The target was a DUF1566 domain-containing protein from Telmatospirillum sp.

Target sequence: MTQSNLAMKRPEPVVPALGEAFGGGIVGNITPWAGGRQAIVIVADKTAGGDLGEFAWDPDYDDAPGAKSFTDGLANTDAINDGQHPAAQAARAYRGGGFDDWQLPALAEHLGLLANLCPIWTEMPAFKTGGEQAYEEAPYWTSTQSQFYQLYAWTQHFGSGLSDYWSKGNDYRVRPVRIVLI

Starting minibinder sequence: MEIIKLIFKAAKAKSVEELKEVVDEFGEEFPDLSPEQKKKQVELMVMMYIEENGDPGLDIVVKPDGKIDIIRLD

Computed backbone of the complex, before any changes:
């Protein structure tokens, strides 16, 4: 957190719209944050290579005790940003827009994106099936390890809408996000 | 869209009884899901609830008819 908490903030900051190019990607969700701020969830721009392809979560199946949050993908990603966790490492290595704080989304963060951007029901034209920003109708890794089963991590399917947990050694898609508070 | 609504409704439940009502609503809204698929979604609902409210000792039961119930382990 930088020095500019509440002391320098304007009363009515400009909030970008869903689907708008912003912060090195596309605005996928806007949620309330502490202190009257908004969290702007930015998805990686698919036309700039931001749908990174498929990666394992952890081919060695070790417990990741720091990556169990349903809501905090930044913390989860920080805990598993290493060579043992290709999916999280790929997300953090992405440099879209020149930013270095891309994360593998936690499950609740992916659920918010699903609500707005699932190609089956989205109202955002670029994210509809066949659109240039469309999620594949496939499972995407989250940064959330299963709380009870260290062999598994959660995925979010952007076709069926179902959340599921699968073997960490499986290859599923990664599309990073970053979060900006305003 | 309805699944997402029910997941977040579970997170906002203020009691285990409200959580059970959300699980029942889920079962009614998505009757074509297999018992295994239903169980996984209910697991997610329970975990979202616990993150907000603490774990009062919940477990998930798949009944013989395939319906999902939540019980307290006292």
């Amino acid at each position: 957190m930088t020095q500019s908490n509440l002391a320098m903030k304007r009363p009515e900051p400009v909030v970008p719209a869903l689907g708008e190019a912003f912060g090195g990607g596309i605005v996928g969700n806007i949620t309330p944050w502490a202190g009257g701020r908004q969290a702007i969830v930015i998805v990686a721009d698919k036309t700039a290579g931001g749908d990174l392809g498929e990666f394992a979560w952890d081919p060695d199946y070790d417990d990741a005790p720091g990556a169990k949050s349903f809501t905090d993908g930044l913390a989860n990603t920080d805990a598993i940003n290493d060579g043992q966790h290709p999916a999280a490492q790929a997300a953090r290595a992405y440099r879209g827009g020149g930013f270095d704080d891309w994360q593998l989304p936690a499950l609740a963060e992916h659920l918010g994106l699903l609500a707005n951007l699932c190609p089956i029901w989205t109202e955002m034209p670029a994210f509809k099936t066949g659109g240039e920003q469309a999620y594949e109708e496939a499972p995407y890794w989250t940064s959330t390890q299963s709380q009870f089963y260290q062999l598994y991590a959660w995925t979010q399917h952007f076709g069926s809408g179902l959340s599921d947990y699968w073997s960490k050694g499986n290859d599923y898609r990664v599309r990073p996000v970053r979060i900006v508070l305003i | 869209m309805e699944i997402i609504k029910l997941i977040f409704k579970a997170a906002k439940a203020k009691s285990v009884e409200e959580l059970k009502e959300v699980v029942d609503e889920f079962g009614e809204e998505f009757p074509d899901l297999s018992p295994e698929q239903k169980k996984k979604q209910v697991e997610l609902m329970v975990m979202m609830y616990i993150e907000e409210n603490g774990d009062p000792g919940l477990d998930i039961v798949v009944k013989p008819d395939g319906k999902i119930d939540i019980i307290r382990l006292d």

All structures and effects on binding described here were predicted by computation, not measured.

## Mutant 1: Lys40Ala

Lys40, in the binder's third helix, lay against the target's Asp164 and Tyr165 and formed a salt bridge with Asp164. With Lys40Ala, the modelled interaction got stronger, and this became the best design so far. Alanine kept the Tyr165 contact, while the binder's Lys39 gained a hydrogen bond to the target's Tyr149. A small side chain may have let the helix settle more favorably, outweighing the lost salt bridge.

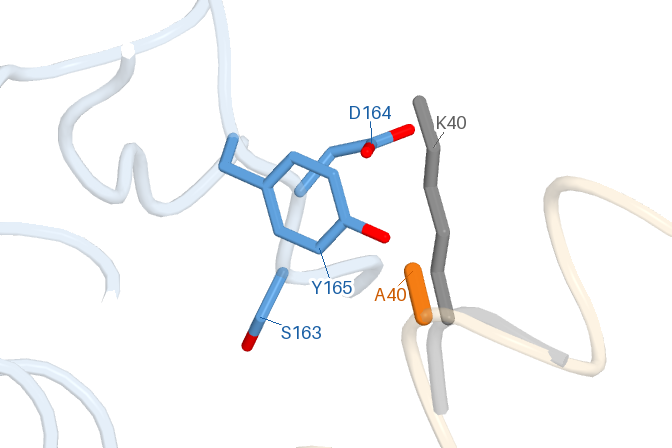
Lys40Ala beside the target's Ser163, Asp164 and Tyr165, with the old side chain gray, the new one orange and target residues blue. Only one of the repeated predictions is pictured each time, with dashes for its possible hydrogen bonds; the discussion ignores those that don't recur across predictions.

## Mutant 2: Pro35Asp

Binder Pro35, early in helix 3, had no consistent contact with the target. Pro35Asp left the modelled interaction essentially unchanged and was not kept. Aspartate made no lasting contact either, so the position probably lay too far from the target to matter.

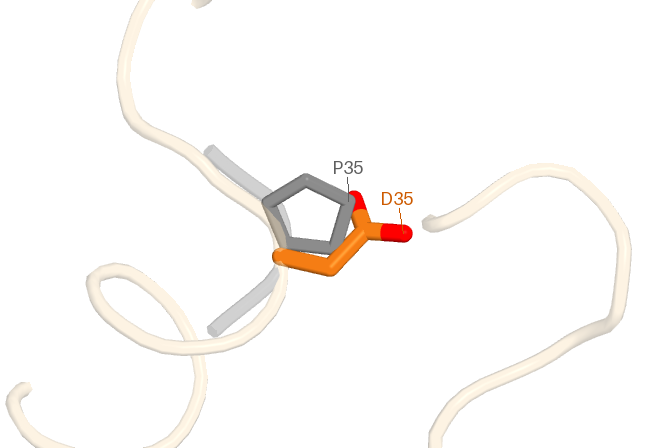
Pro35Asp, with no target residue near enough to be drawn.

## Mutant 3: Glu43Leu + Glu51Asp

Both replacements fell in helix 3. Glu43 touched the target's Phe148, Trp154 and Tyr165 and hydrogen-bonded to Tyr165, while Glu51 touched and hydrogen-bonded to the target's Thr71. The modelled interaction became much weaker, and the pair was discarded. Leucine retained Phe148 and Trp154 but lost Tyr165, and the shorter aspartate only grazed Thr71. Losing the hydrogen bonds may have been costly, though the two effects could not be separated.

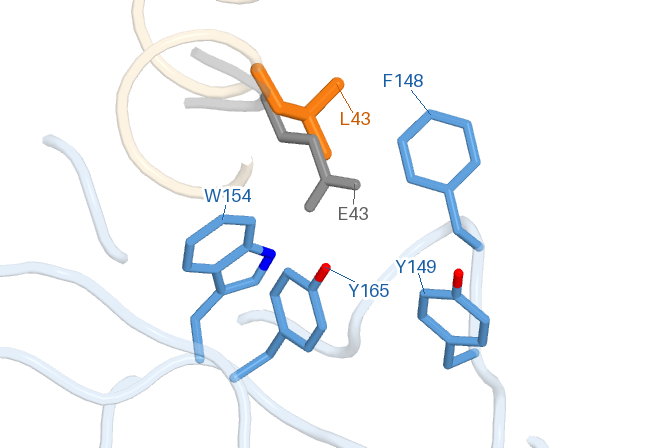
Glu43Leu among the target's Phe148, Tyr149, Trp154 and Tyr165.

## Mutant 4: Glu51Phe

Here binder Glu51, the hydrogen-bonding partner of the target's Thr71, was replaced alone. Glu51Phe weakened the modelled interaction and was dropped. The ring rested on the target's Phe70, and binder Ile7 gained contact with target Leu111, but Thr71 was no longer engaged. This loop seemed to prefer a polar partner to extra aromatic packing.

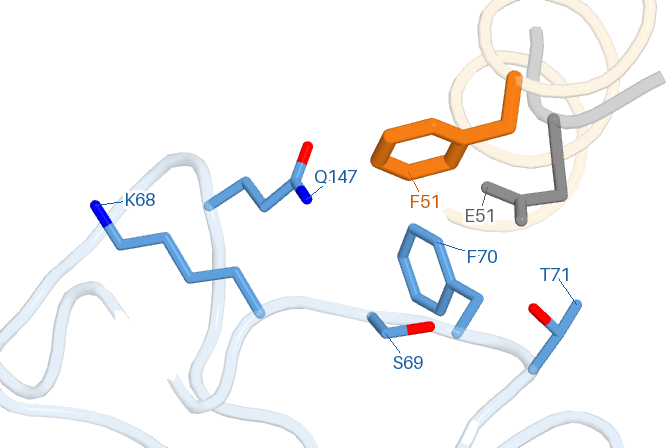
Glu51Phe near the target's Ser69, Phe70 and Thr71.

## Mutant 5: Leu33Asn

Leu33, in a binder loop, sat against Leu162 on a target strand. The modelled interaction was far weaker with Leu33Asn, which was rejected. The mutant could not be placed reliably on the target, so its contacts were unknown. A polar amide would be a poor partner for leucine, and it may have disrupted an important hydrophobic contact.

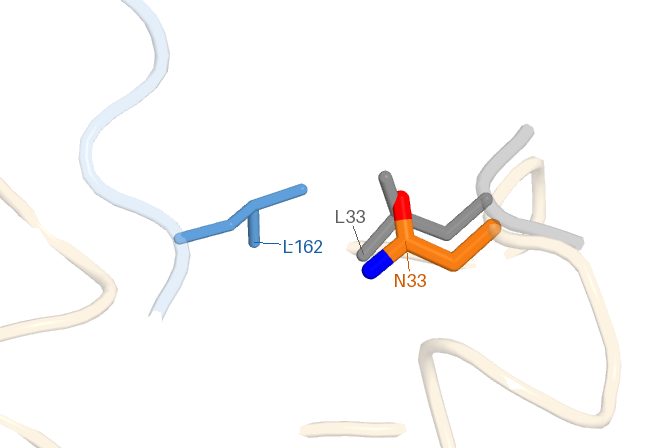
Leu33Asn next to the target's Leu162.

## Mutant 6: Lys39Arg + Glu51Gln

In helix 3, Lys39 hydrogen-bonded to the target's Tyr149, and Glu51 to its Thr71. Together the replacements strengthened the modelled interaction, and both joined Ala40 in the best design so far. Arginine only brushed the target's Phe148, Tyr149 and Tyr165, and glutamine touched Thr71 without the hydrogen bond. Binder Met47 gained contact with target Trp154, but other contacts disappeared, including that of binder Glu43 with Tyr165. These changes did not readily explain the gain, and neither replacement could be credited alone.

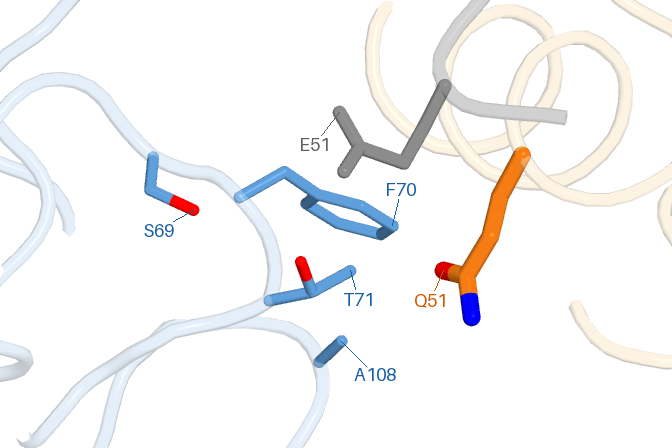
Glu51Gln beside the target's Ser69, Phe70, Thr71 and Ala108.

## Mutant 7: Glu43Asp

Binder Glu43 now lay against the target's Phe148 and Trp154. Shortening it to aspartate gave a weaker modelled interaction, so glutamate stayed. Asp43 kept both contacts and added a hydrogen bond to the target's Tyr165, while binder Ala40 lost touch with Trp154. The contacts offered no clear cause, showing that an added hydrogen bond need not improve a design.

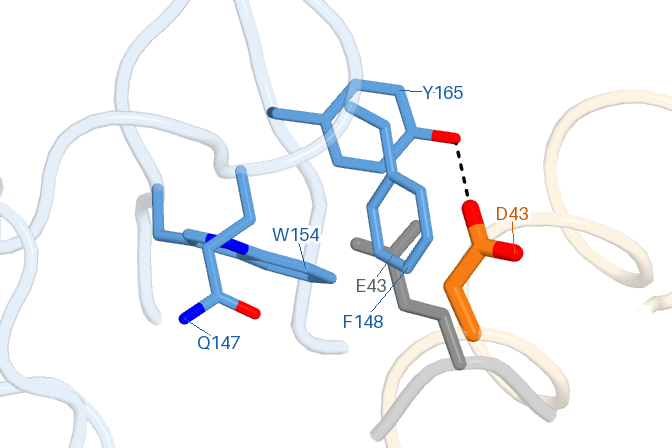
Glu43Asp with the target's Gln147, Phe148, Trp154 and Tyr165.

## Mutant 8: Ile4Gly + Leu44Val

Ile4, in the binder's first helix, touched the target's Leu114, Ala115 and Trp121, while Leu44 in helix 3 met its Phe70, Leu107 and Leu111. The modelled interaction weakened sharply, and neither replacement was kept. No dependable binding arrangement emerged. Both replacements removed hydrophobic bulk and introduced residues less suited to helices, so either could have harmed the interface or the fold.

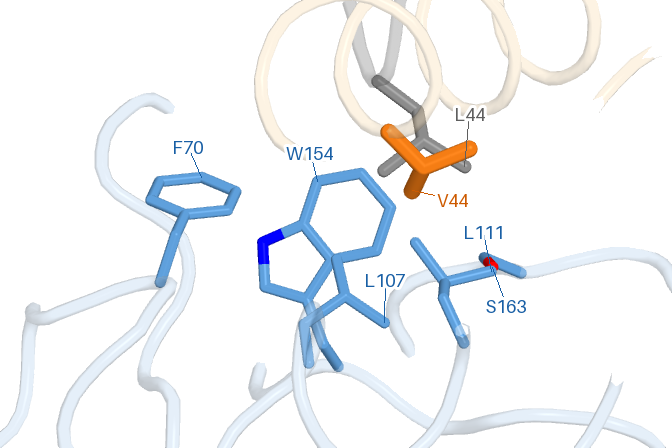
Leu44Val facing the target's Phe70, Leu107, Leu111 and Trp154.

## Mutant 9: Leu33Val

The binder's loop residue Leu33 still rested on the target's Leu162. Leu33Val made the modelled interaction weaker and was set aside. Valine hardly reached Leu162. Contacts shifted elsewhere too: binder Ile3 met Leu162 and binder Gln37 hydrogen-bonded to target Asp164, but binder Phe8 and Met47 lost target Leu111 and Trp154, respectively. Since valine cost less than asparagine had, the position probably needed both hydrophobicity and leucine's reach.

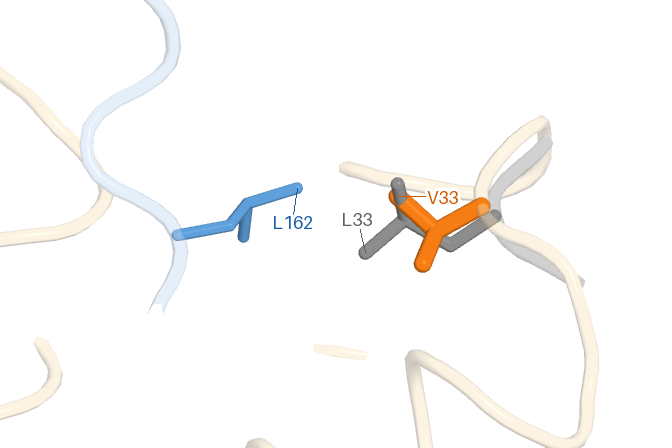
Leu33Val alongside the target's Leu162.

## Mutant 10: Ala40Trp + Gln41Met

Of these neighbors in helix 3, Ala40 touched the target's Trp154, while Gln41 lay on its Leu162 and hydrogen-bonded to the backbone of its Ser163. A much weaker modelled interaction ruled the pair out. The mutant's position on the target was uncertain. Tryptophan may have been too bulky, and methionine could not reproduce the amide's hydrogen bond, but their separate costs remained unknown.

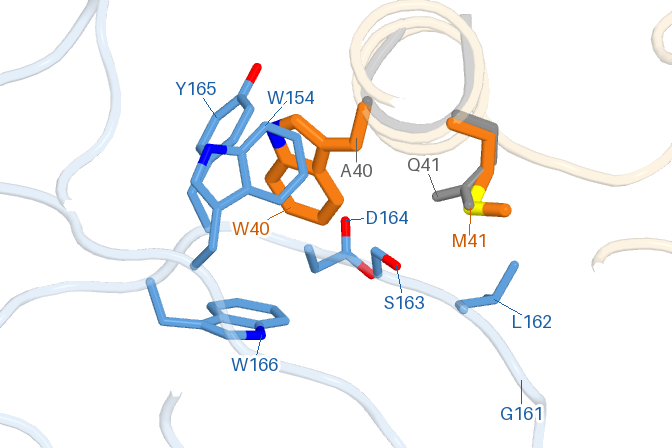
Ala40Trp + Gln41Met against the target's Trp154, Leu162, Ser163, Asp164 and Tyr165.

## Mutant 11: Arg39Glu + Ala40Gln

Binder Arg39 lightly touched the target's Phe148, Tyr149 and Tyr165, and binder Ala40 contacted its Trp154. The modelled interaction again got far weaker, and the mutant was discarded. The prediction gave no trustworthy placement. Glutamine may have crowded a site suited to alanine, or reversing the charge at position 39 may have been unfavorable near the target's Asp164.

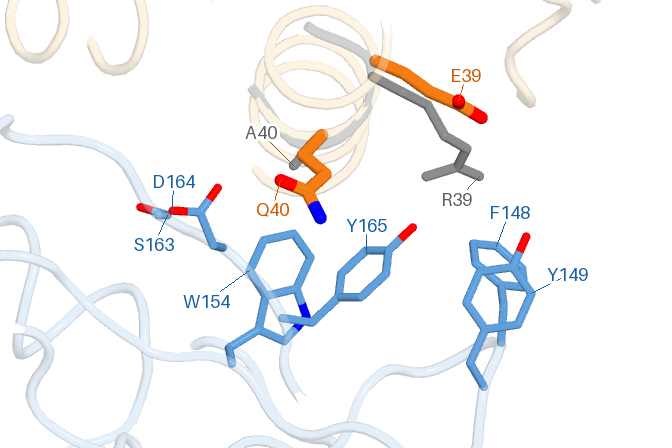
Arg39Glu + Ala40Gln near the target's Phe148, Tyr149, Trp154, Asp164 and Tyr165.

## Mutant 12: Gln37Ser + Met47Glu

In helix 3, Gln37 made glancing contact with the target's Leu162 and Asp164, and Met47 lay on its Phe70 and Trp154. The modelled interaction grew stronger, and both replacements entered the best design so far. Serine only skimmed Leu162. Glutamate kept methionine's contacts and hydrogen-bonded to the target's Ser146 and Trp154 and to the backbone of Gln147 and Phe148. Contacts along the binder's first helix also shifted. A carboxylate accepts hydrogen bonds far better than methionine, making this network a plausible source of the gain, although Glu47 was not tested alone.

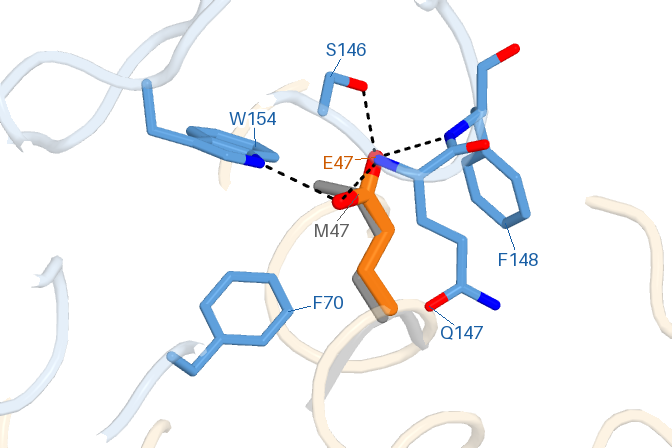
Met47Glu among the target's Phe70, Ser146, Gln147, Phe148 and Trp154.

## Mutant 13: Glu43Asp + Ile68Val

Binder Glu43 now touched the target's Phe148, Tyr149 and Tyr165 and hydrogen-bonded to both tyrosines. Ile68, in the binder's second strand, had no regular target contact. The modelled interaction stayed about the same, and the pair was not adopted. Aspartate held only Tyr165, keeping that hydrogen bond, while Val68 remained out of contact and binder Ile7 gained target Leu111. Unlike in mutant 7, aspartate was tolerated, perhaps because the surrounding sequence had changed.

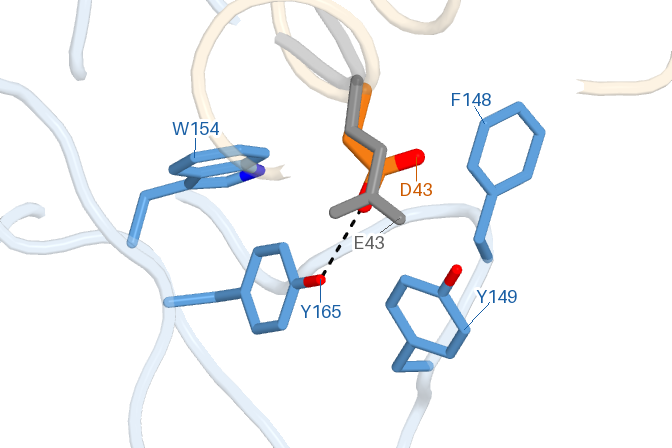
Glu43Asp beside the target's Phe148, Tyr149, Trp154 and Tyr165.

## Mutant 14: Glu43Leu + Ile60Arg

Binder Glu43 was hydrogen-bonded to the target's Tyr149 and Tyr165, while Ile60, in the binder's first strand, just reached target Phe148. This combination weakened the modelled interaction and was not carried forward. Leucine lay against the target's Phe148, Trp154 and Tyr165 without hydrogen bonds, and arginine leaned on Phe148. As in mutant 3, leucine may have been a poor substitute for a carboxylate, but the accompanying replacement could also have contributed.

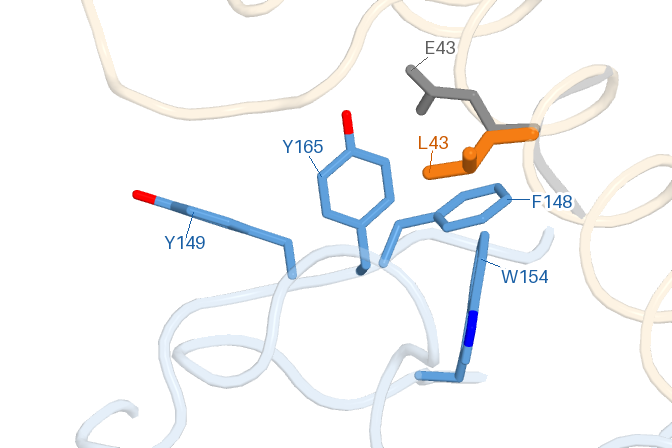
Glu43Leu with the target's Phe148, Tyr149, Trp154 and Tyr165.

## Mutant 15: Leu44Phe + Glu47Leu

Binder Leu44 contacted the target's Phe70, Leu107 and Trp154, and binder Glu47 hydrogen-bonded to Trp154 and the target loop from Ser146 to Phe148. The result was a far weaker modelled interaction, and both replacements were rejected. Phenylalanine additionally reached the target's Leu111 and Ser163, but Leu47 only grazed Phe70 and Gln147. Binder Met1, Ile4 and Phe8 each lost contact with part of the target's helical surface, while Ile3 and Ile7 gained contacts. The loss of Glu47's hydrogen bonds was a likely cause, though the larger ring may also have displaced the binder.

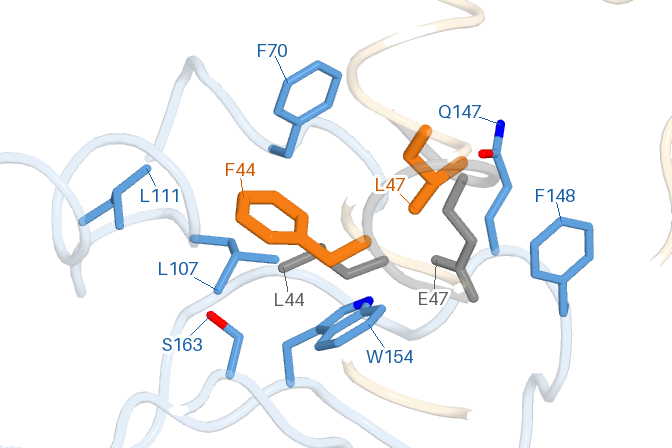
Leu44Phe + Glu47Leu among the target's Phe70, Leu107, Gln147, Phe148 and Trp154.

## What the predictions favored

The best design overall was mutant 12, which carried Gln37Ser + Lys39Arg + Lys40Ala + Met47Glu + Glu51Gln. Its modelled interaction was much stronger than that of the starting design, and its interface was predicted with confidence.

Final sequence: MEIIKLIFKAAKAKSVEELKEVVDEFGEEFPDLSPESKRAQVELMVEMYIQENGDPGLDIVVKPDGKIDIIRLD

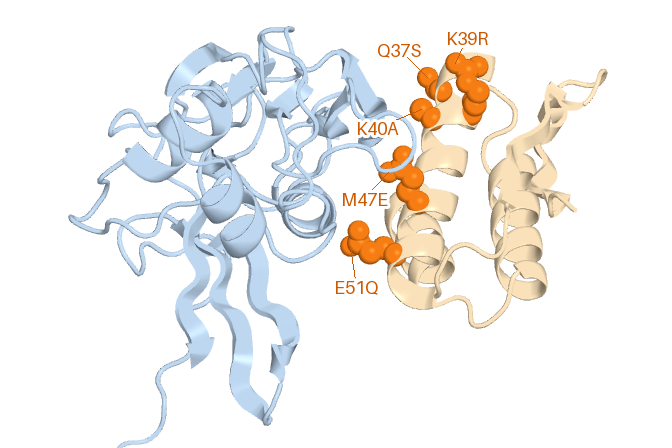
The whole final complex, with the target pale blue, the binder pale orange and the side chains that differ from the start as orange spheres.

The predictions favored hydrophobic side chains over the target's nonpolar surface. Binder Met1, Ile4 and Phe8 covered the region around target Leu111, Leu114, Ala115 and Trp121, while binder Leu44 and Met48 met target Phe70. The clearest evidence was for leucine at binder position 33, opposite target Leu162.

Along helix 3, they favored a small residue at position 40 and well-placed polar groups nearby. Glu47 engaged target Trp154 and the Ser146 to Phe148 loop, Glu43 bound the target's Tyr149 and Tyr165, and Gln41 reached the backbone of target Ser163. In the final model, Gln51 hydrogen-bonded to the backbone of target Lys68 and Phe70. Aspartate at 43 was tolerated in only one setting, and position 35 appeared to matter little.

The predictions argued against a shorter or polar residue at binder position 33 and against phenylalanine at 51. Less certainly, because the evidence came from paired replacements, they disfavored large residues at 40, reduced bulk at 4 or 44, and leucine in place of glutamate at 43 or 47.